# Antibody Fv edits at a site on DnaJ

This site on the bacterial chaperone protein DnaJ poses a problem of mixed chemistry. Acidic and basic side chains lie beside small hydrophobic ones on its strands, and the adjoining loops expose backbone groups. A binder has to cover the nonpolar surface while finding partners for the polar groups it takes out of water.

Target sequence: MFKNGTSKTTQIGYVNRNNQKNHGTRGIVGNDHNQVSYKLECMMADCGEVYGSNGTDVFQRKCPTCQGGKPGIGF

Starting Fv: VH: QITLKESGPTLVKPTQTLTLTCTFSGFKSNIRYVRISWIRQPPGKALEWLALIDGRGNKENNPSLKSRLTVTKDTSKNQVVLTMTNMDPVDTATYYCARMRISSPFVYWGQGTLVTVSS VL: DIQMTQSPSSLSTSVGDRVTITCRASQGIDNYLAWYQQKPGKAPKLLIYEASKLASGVASRFSGSGSGTDFTFTISSLQPEDVATYFCQQADDPPYTFGQGTKLEIK

Modelled complex:
């Protein structure tokens, strides 16, 4: 079951400035110190990529597939 | 406009392997971005999700059928292929391919293809 | 697997009536719930996603509500073209499962 994080950007349903939607976390460790990974969905019409991101990255996160963002991590 | 279309045999015999192809058009980028599911519906019965493949090749099969299912893709042809082994009359159904999204699942469906399994 | 239990299995009512169909998930699925309409010989059509959001091009007489385990689909005023089978579907956790359907008919 995926759960909310503790900040505004880590709530399930949050959509960031680059149209990436947060679907929460299972608590799996991210690839940055003291972070957990969040499941993100790219909301761009011809995309829909699903990937993991550290919580602190969510606000500005870009899709790794259609927006030139960093590679996704496990989630 | 985004379209999906299923193709393959409409009649197979018990124990044979079914191979169905889903062909995509109308996407602005290649299908590596697109998550595709296979879904079936026996006549008069509920829909059953079978399998998912994303454009990167990550796969997920319905555990109730996992040993019988193989999903592959050919990005050069904009195609996803379902293979289902050891067909039985209970597998008679209309088979659909559909685009999978988390937020708005299965907005885009193919028209479906009826596969009848009989001697 | 998350089981989706839909009620009623069939319903016969009159043009202009309010129609209510319910769907229950065997565990919490937040708002990852969709409703589909299916007419004979056709693929399902998405009506509602994320429990309550209307899909593009869908008439406003269709609506959805609920979260967690209990969900409701409503047609505010039944029209002749709404004769179809309606399905719920959870999109939270694979295998992605569908309700058994509600066959809607006009008296």
């Amino acid at each position: 079951m995926f759960k909310n994080g503790t900040s505004k950007t880590t709530q399930i349903g949050y959509v960031n400035r680059n149209n990436q939607k947060n679907h929460g976390t299972r608590g799996i460790v991210g690839n940055d110190h003291n972070q957990v990974s969040y499941k993100l969905e790219c909301m761009m019409a011809d995309c829909g990529e699903v990937y993991g991101s550290n919580g602190t990255d969510v606000f500005q996160r870009k899709c790794p597939t259609c927006q030139g963002g960093k590679p996704g991590i496990g989630f | 406009q985004i379209t999906l279309k299923e193709s393959g045999p409409t009649l197979v015999k018990p124990t044979q392997t079914l191979t169905l192809t889903c062909t995509f058009s109308g996407f602005k980028s290649n299908i590596r971005y697109v998550r595709i599911s296979w879904i079936r519906q026996p006549p008069g019965k509920a829909l059953e999700w079978l399998a998912l493949i994303d454009g990167r090749g990550n796969k997920e099969n319905n555990p109730s059928l996992k040993s019988r299912l193989t999903v592959t893709k050919d990005t050069s042809k904009n195609q996803v292929v379902l293979t289902m082994t050891n067909m039985d009359p209970v597998d008679t159904a209309t088979y659909y391919c559909a685009r999978m999204r988390i937020s708005s699942p299965f907005v885009y469906w193919g028209q479906g293809t009826l596969v009848t399994v009989s001697s | 697997d998350i089981q989706m239990t839909q009620s009623p299995s069939s319903l016969s009512t009159s043009v202009g009536d309010r129609v209510t169909i319910t769907c229950r998930a065997s565990q919490g699925i937040d708002n990852y719930l969709a409703w589909y309409q299916q007419k004979p010989g056709k693929a399902p059509k998405l009506l509602i996603y994320e429990a309550s959001k209307l899909a593009s091009g869908v008439a406003s007489r269709f609506s959805g509500s609920g979260s967690g385990t209990d969900f409701t689909f409503t047609i505010s005023s039944l029209q002749p073209e709404d004769v179809a089978t309606y399905f719920c579907q959870q999109a939270d956790d694979p295998p992605y499962t569908f309700g058994q359907g509600t066959k809607l008919e006009i008296k």

All structures and effects on binding described here are computed predictions, not measurements. Binder residues are marked HC (heavy chain) or LC (light chain), and unmarked residues belong to the target. Numbering runs sequentially along each chain and follows no antibody scheme. Each variant is made from, and compared with, the working design, meaning the best one so far.

## HC S103N

HC S103, in CDR-H3, hydrogen bonds to K21 and E41, and its backbone also bonds to E41. The HC S103N variant is predicted to bind less tightly than the working design. It has no reliable pose, but the larger amide may fit poorly where a hydroxyl reaches both partners.

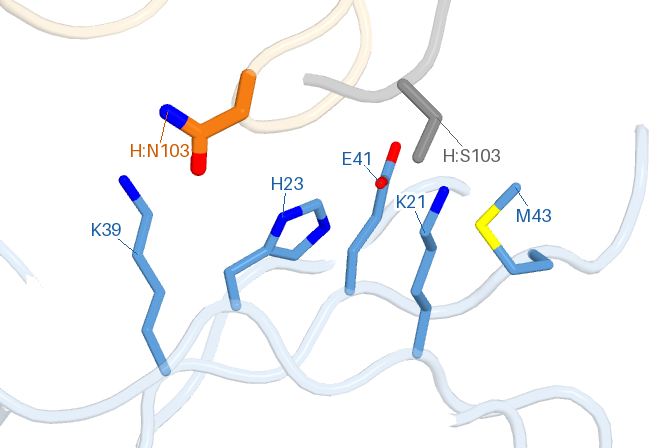
HC S103N is laid onto the earlier pose, with the old side chain gray, the new one orange, and target residues including K21 and E41 blue. Throughout, dashed lines are the polar contacts of just the one model drawn; the discussion ignores those that don't recur across predictions.

## HC R99G/LC Y32P

HC R99, in CDR-H3, hydrogen bonds to the backbone of A45 and C47, while LC Y32, in CDR-L1, rests against H23 and hydrogen bonds to it. With HC R99G/LC Y32P, the modelled association is disfavored relative to the working design. The binder cannot be placed with confidence. Neither replacement can make those side-chain bonds, and both could disturb their loops, so the cost cannot be assigned to one.

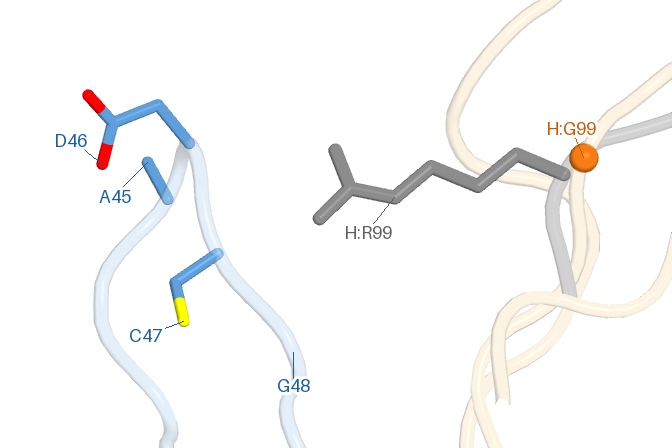
HC R99G is shown with A45, D46, C47 and G48.

## LC N31Y

LC N31, in CDR-L1, has no consistent contact with the target. In models of the complex, the LC N31Y variant binds more favorably, and it becomes the working design. The tyrosine lies against I12, and HC R101 gains a hydrogen bond to the A45 backbone. The ring probably covers nonpolar surface that asparagine leaves open.

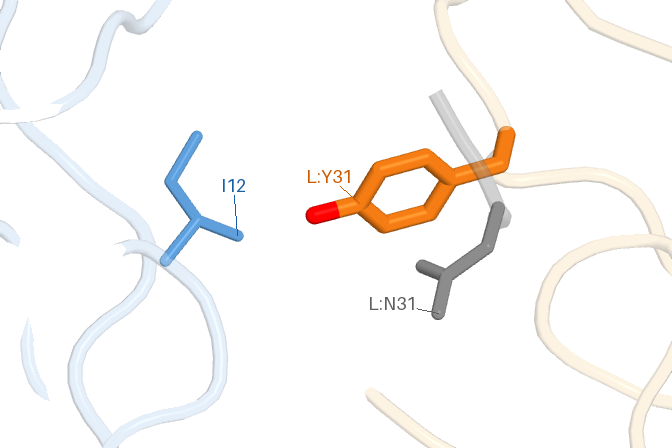
LC N31Y is shown with I12.

## HC Y33E/R101E

HC Y33, in CDR-H1, lies against C47, T65 and C66. HC R101, in CDR-H3, forms a salt bridge with E41 and hydrogen bonds to the backbone of C42, M44 and A45. The prediction marks HC Y33E/R101E as probably a far worse binder. No dependable pose emerges. Lost ring packing and repulsion from E41 are both plausible causes, which this pair cannot separate.

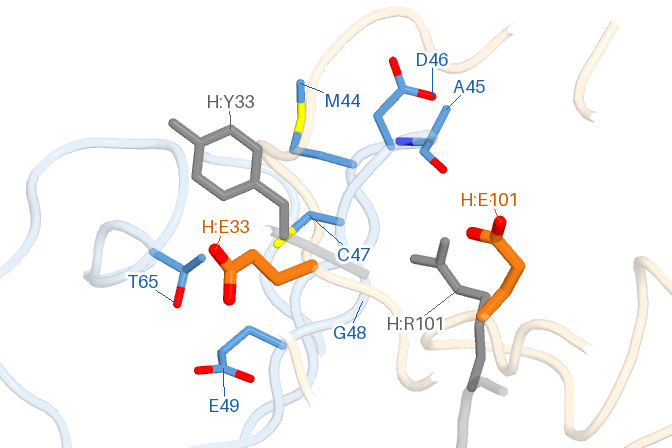
HC Y33E/R101E is laid onto the earlier pose near M44, A45, C47 and T65.

## HC R35V

HC R35, in CDR-H1, presses against V50. One would expect the HC R35V variant to bind far more weakly than the working design. Its placement is uncertain. Valine could suit a hydrophobic partner but is probably too short to reach this one, and arginine's charge may also help on a surface with several acids.

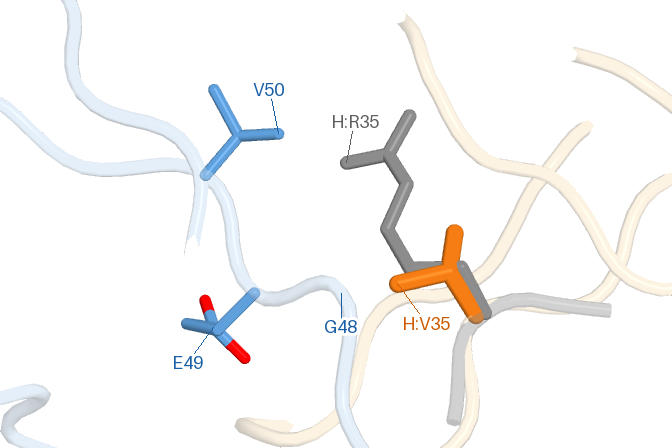
HC R35V is shown with G48, E49 and V50.

## HC Y33D

This edit exchanges the ring that covers C47, T65 and C66 for a short acid. The HC Y33D complex is computed to be less tightly bound than that of the working design. The aspartate only grazes C47, G48 and E49, and HC R101 loses its bonds to the M44 and A45 backbone. Reduced packing and a negative charge near E49 are likely reasons.

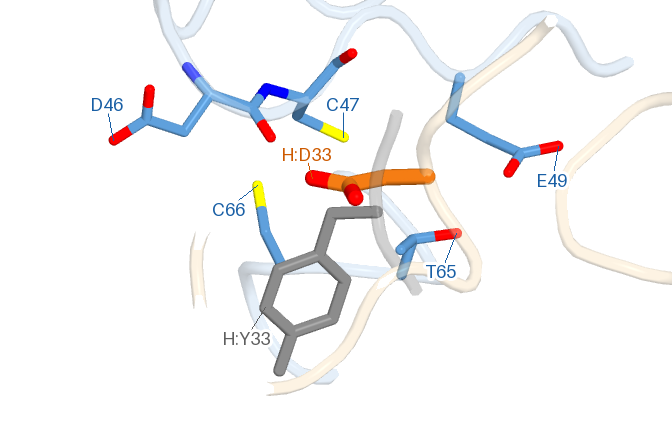
HC Y33D is shown with C47, E49, T65 and C66.

## HC Y33I/LC D30N

HC Y33 contacts C47, T65 and C66, whereas LC D30, in CDR-L1, has no regular partner. For the binder carrying HC Y33I/LC D30N, the predicted association is favored, and both edits enter the working design.

The isoleucine keeps contact with C47 and T65, the asparagine brushes I12, and HC R99 loses its bond to the A45 backbone. These contacts do not clearly explain the gain. A compact hydrophobe, the removal of a negative charge, or both may be responsible.

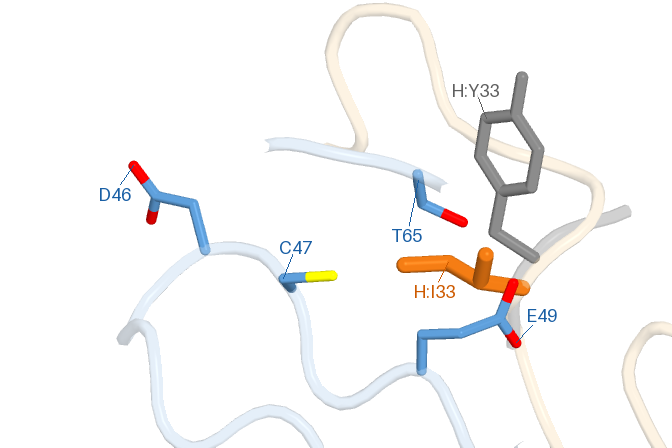
HC Y33I is shown near C47 and T65, with the old binder laid onto the new pose.

## HC R56K/LC Y31T

HC R56, in CDR-H2, hydrogen bonds to the V50 backbone, and LC Y31 covers I12. In the modelled complex, HC R56K/LC Y31T binds less favorably than the working design. The lysine forms a salt bridge with E49, while the threonine makes no lasting contact. Hydrogen bonds also appear between the HC K28 backbone and D46, and between LC N30 and the F2 backbone. Uncovering I12 may outweigh these additions, though neither edit is tested alone.

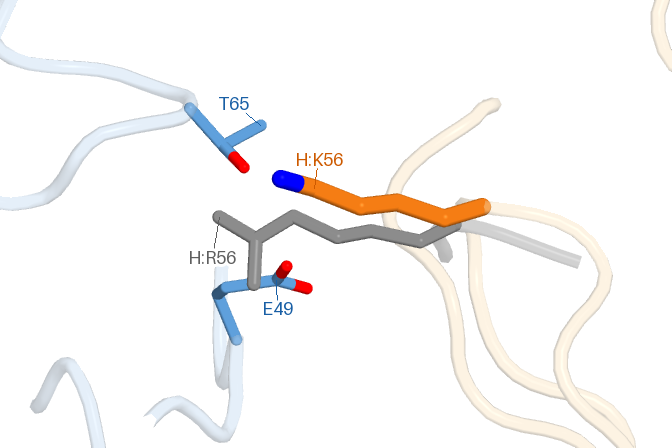
HC R56K is shown near E49 and T65, with the old binder laid onto the new pose.

## HC R101E

HC R101 now pairs with E41 and hydrogen bonds to the C42 backbone. On its own, HC R101E is predicted to be a much worse binder. The glutamate sits close to E41, turning an attraction into a likely repulsion, and it cannot donate a hydrogen bond to the target backbone.

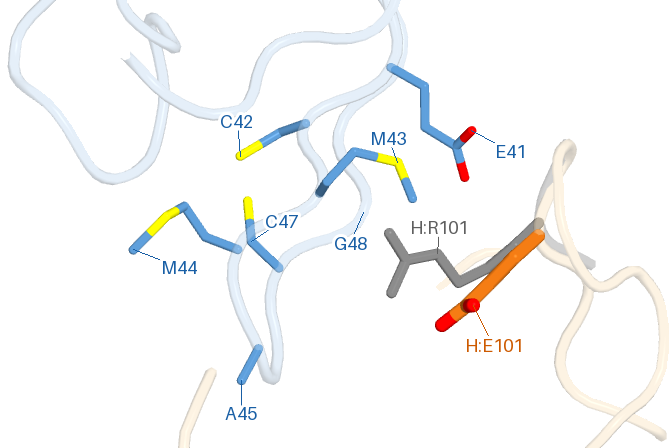
HC R101E is shown with E41, C42, M44 and A45.

## HC I33D

HC I33 sits against C47 and T65. One would expect HC I33D to bind much more weakly than the working design. The packing disappears, and the aspartate makes only a hydrogen bond from its backbone to E49. Aspartate fares worse than both tyrosine and isoleucine here, which suggests that the position needs nonpolar bulk.

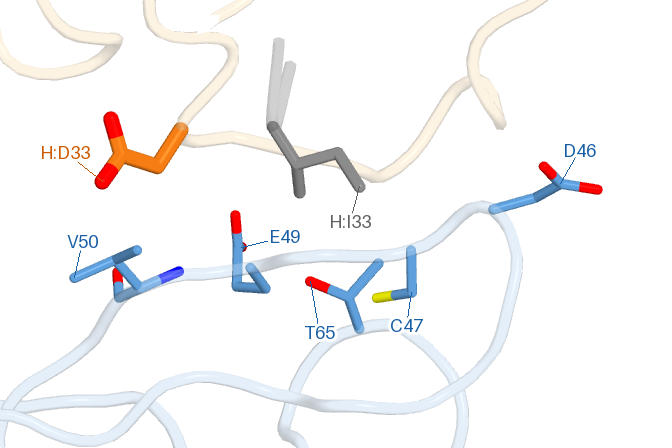
HC I33D is shown with C47, E49 and T65.

## LC Y31D

The ring of LC Y31 rests on I12. The complex with the LC Y31D variant is predicted to hold together less tightly than that of the working design. Aspartate finds no stable contact, presumably because it is too short and polar to cover an isoleucine.

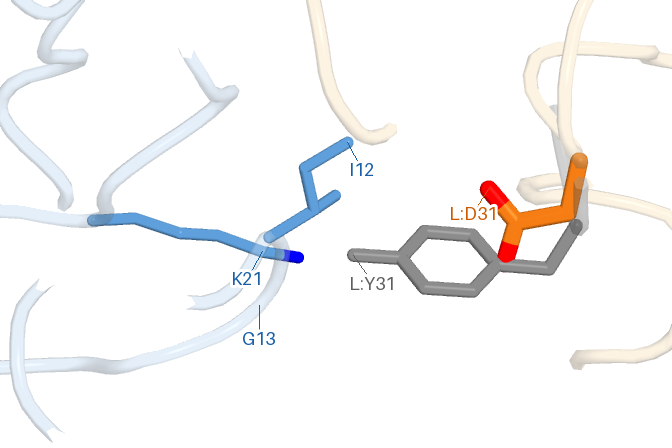
LC Y31D is shown with I12, G13 and K21.

## HC S103R

HC S103 links K21 and E41 through hydrogen bonds. With HC S103R, the computed association is strongly disfavored relative to the working design. No trustworthy pose is available. Arginine could in principle pair with E41, but it brings bulk and a positive charge near K21. Together with the asparagine result, this points to limited room.

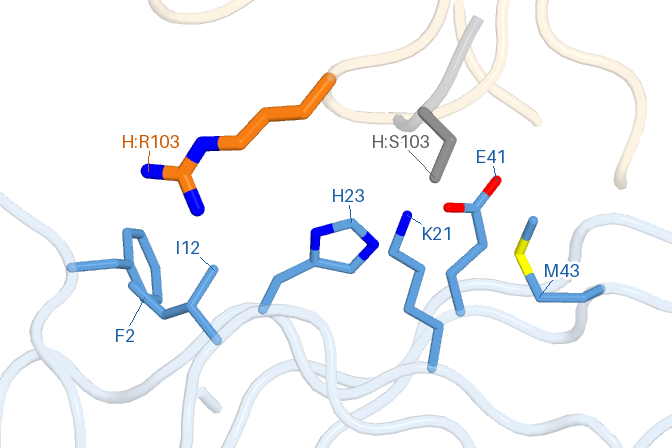
HC S103R is shown with K21, H23, E41 and M43.

## LC Y31E

This edit puts a longer acid in place of the tyrosine that contacts I12. As modelled, LC Y31E binds less favorably than the working design. Glutamate has no steady partner, although HC R99 regains its bond to the A45 backbone and LC N30 bonds to that of F2. Extra length apparently cannot replace the ring's nonpolar face.

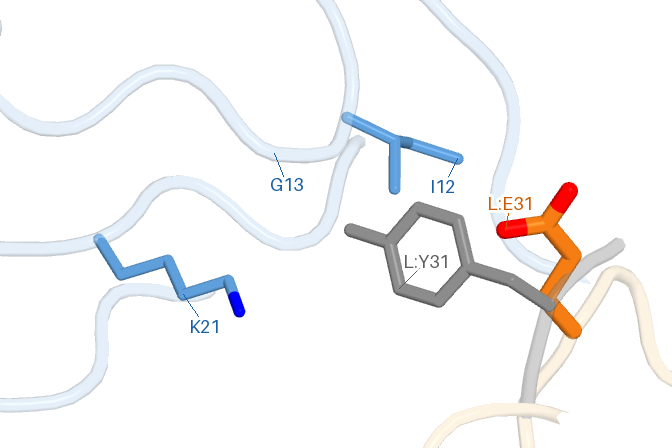
LC Y31E is shown with I12, G13 and K21.

## HC R56D/R101E

HC R56 bonds to the V50 backbone, and HC R101 engages E41 and the C42 backbone. The computed call on HC R56D/R101E is that it is probably a far worse binder. Its pose is unresolved. HC R101E alone causes a large predicted loss, so this variant says little about aspartate at HC 56.

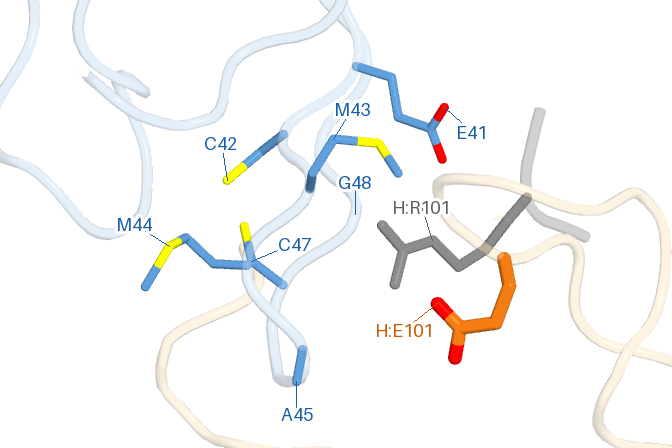
HC R101E is shown near E41 and C42, with the variant laid onto the earlier pose.

## HC I102L

HC I102, in CDR-H3, nestles among H23, K39, E41 and V50. One would expect HC I102L to bind about as tightly as the working design, which keeps its isoleucine. Leucine touches the same residues and makes a backbone hydrogen bond to E41. The patch seems to accept either branching pattern in a hydrophobe of this size.

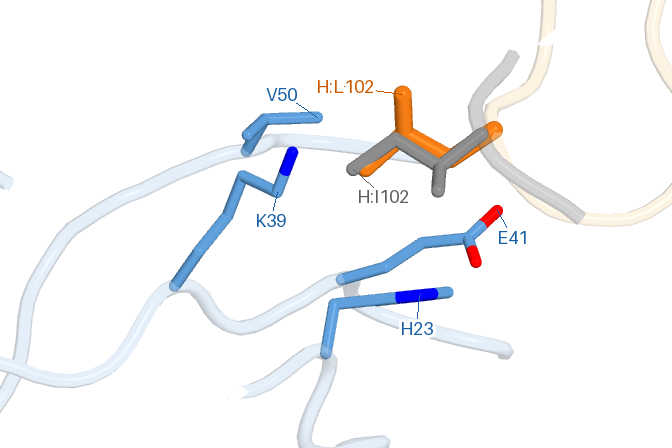
HC I102L is shown with H23, K39, E41 and V50.

## HC I102R

Here the same isoleucine, set among H23, K39, E41 and V50, becomes a long, charged residue. The HC I102R complex is predicted to be far less tightly bound than that of the working design. Arginine makes only glancing contact with E41. Despite their charged tips, K39 and E41 probably contribute their carbon chains to a nonpolar seat, and K39 may also repel arginine.

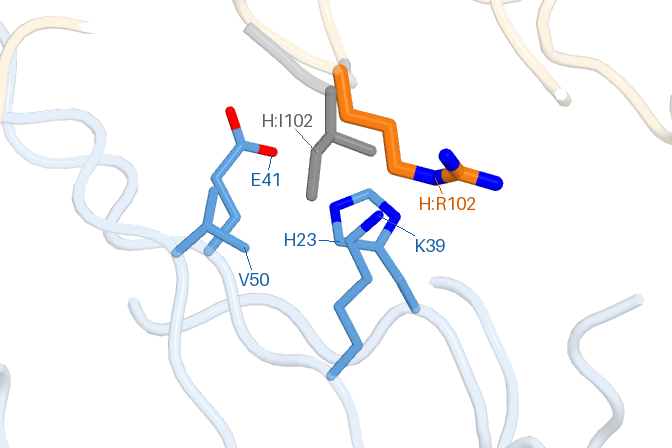
HC I102R is shown with H23, K39, E41 and V50.

## HC G55S

HC G55, in CDR-H2, makes no persistent contact with the target. For the binder carrying HC G55S, the predicted association is favored, and the edit joins the working design. The serine hydrogen bonds to E49. Its hydroxyl likely helps by giving that acid a partner with little added bulk.

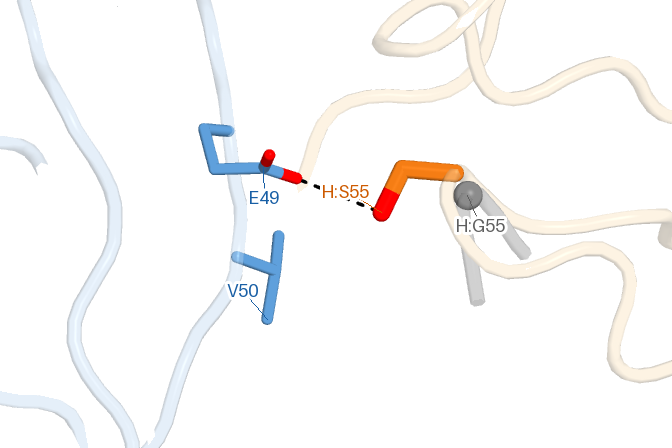
HC G55S is shown with E49 and V50.

## HC Y33I/G55S with LC D30N/N31Y

The best design overall combines these four edits. It is predicted to bind far better than the starting Fv, and its interface is modelled with confidence.

Final Fv: VH: QITLKESGPTLVKPTQTLTLTCTFSGFKSNIRIVRISWIRQPPGKALEWLALIDSRGNKENNPSLKSRLTVTKDTSKNQVVLTMTNMDPVDTATYYCARMRISSPFVYWGQGTLVTVSS VL: DIQMTQSPSSLSTSVGDRVTITCRASQGINYYLAWYQQKPGKAPKLLIYEASKLASGVASRFSGSGSGTDFTFTISSLQPEDVATYFCQQADDPPYTFGQGTKLEIK

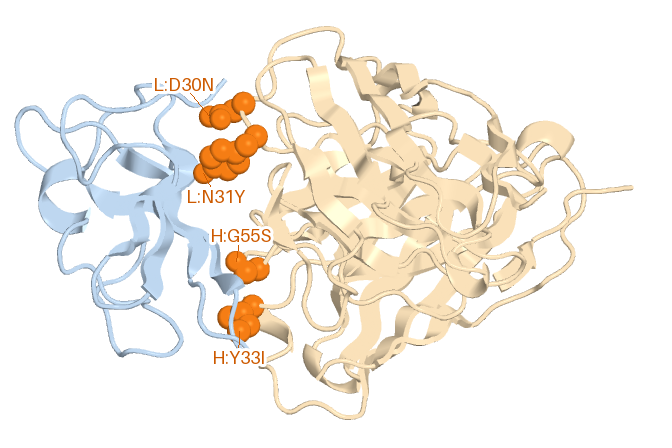
The whole final complex is shown with the target pale blue, the binder pale orange, and side chains that differ from the start as orange spheres.

## What the predictions favor at this site

The predictions favor an interface centered on CDR-H3 and the target's E41. HC 101 suits arginine, which pairs with E41 and bonds to the C42 backbone. HC 102 takes isoleucine or leucine against H23, K39, E41 and V50. HC 103 suits a small serine that reaches both K21 and E41.

Around this center, they favor nonpolar bulk at HC 33 against T65, arginine at HC 35 against V50, serine at HC 55 for E49, and tyrosine at LC 31 over I12. The final model also has LC Y32 on H23, LC E50 paired with K21, and HC S29 bonded to the D46 backbone, though no single edit tests these contacts.

The predictions argue against acids at HC 33, HC 101 and LC 31, arginine at HC 102, larger side chains at HC 103, and shortening HC 35 to valine. Although the site carries several acids, adding positive charge is no general remedy. The favored designs keep the nonpolar patches covered and place polar groups where they have both room and a partner.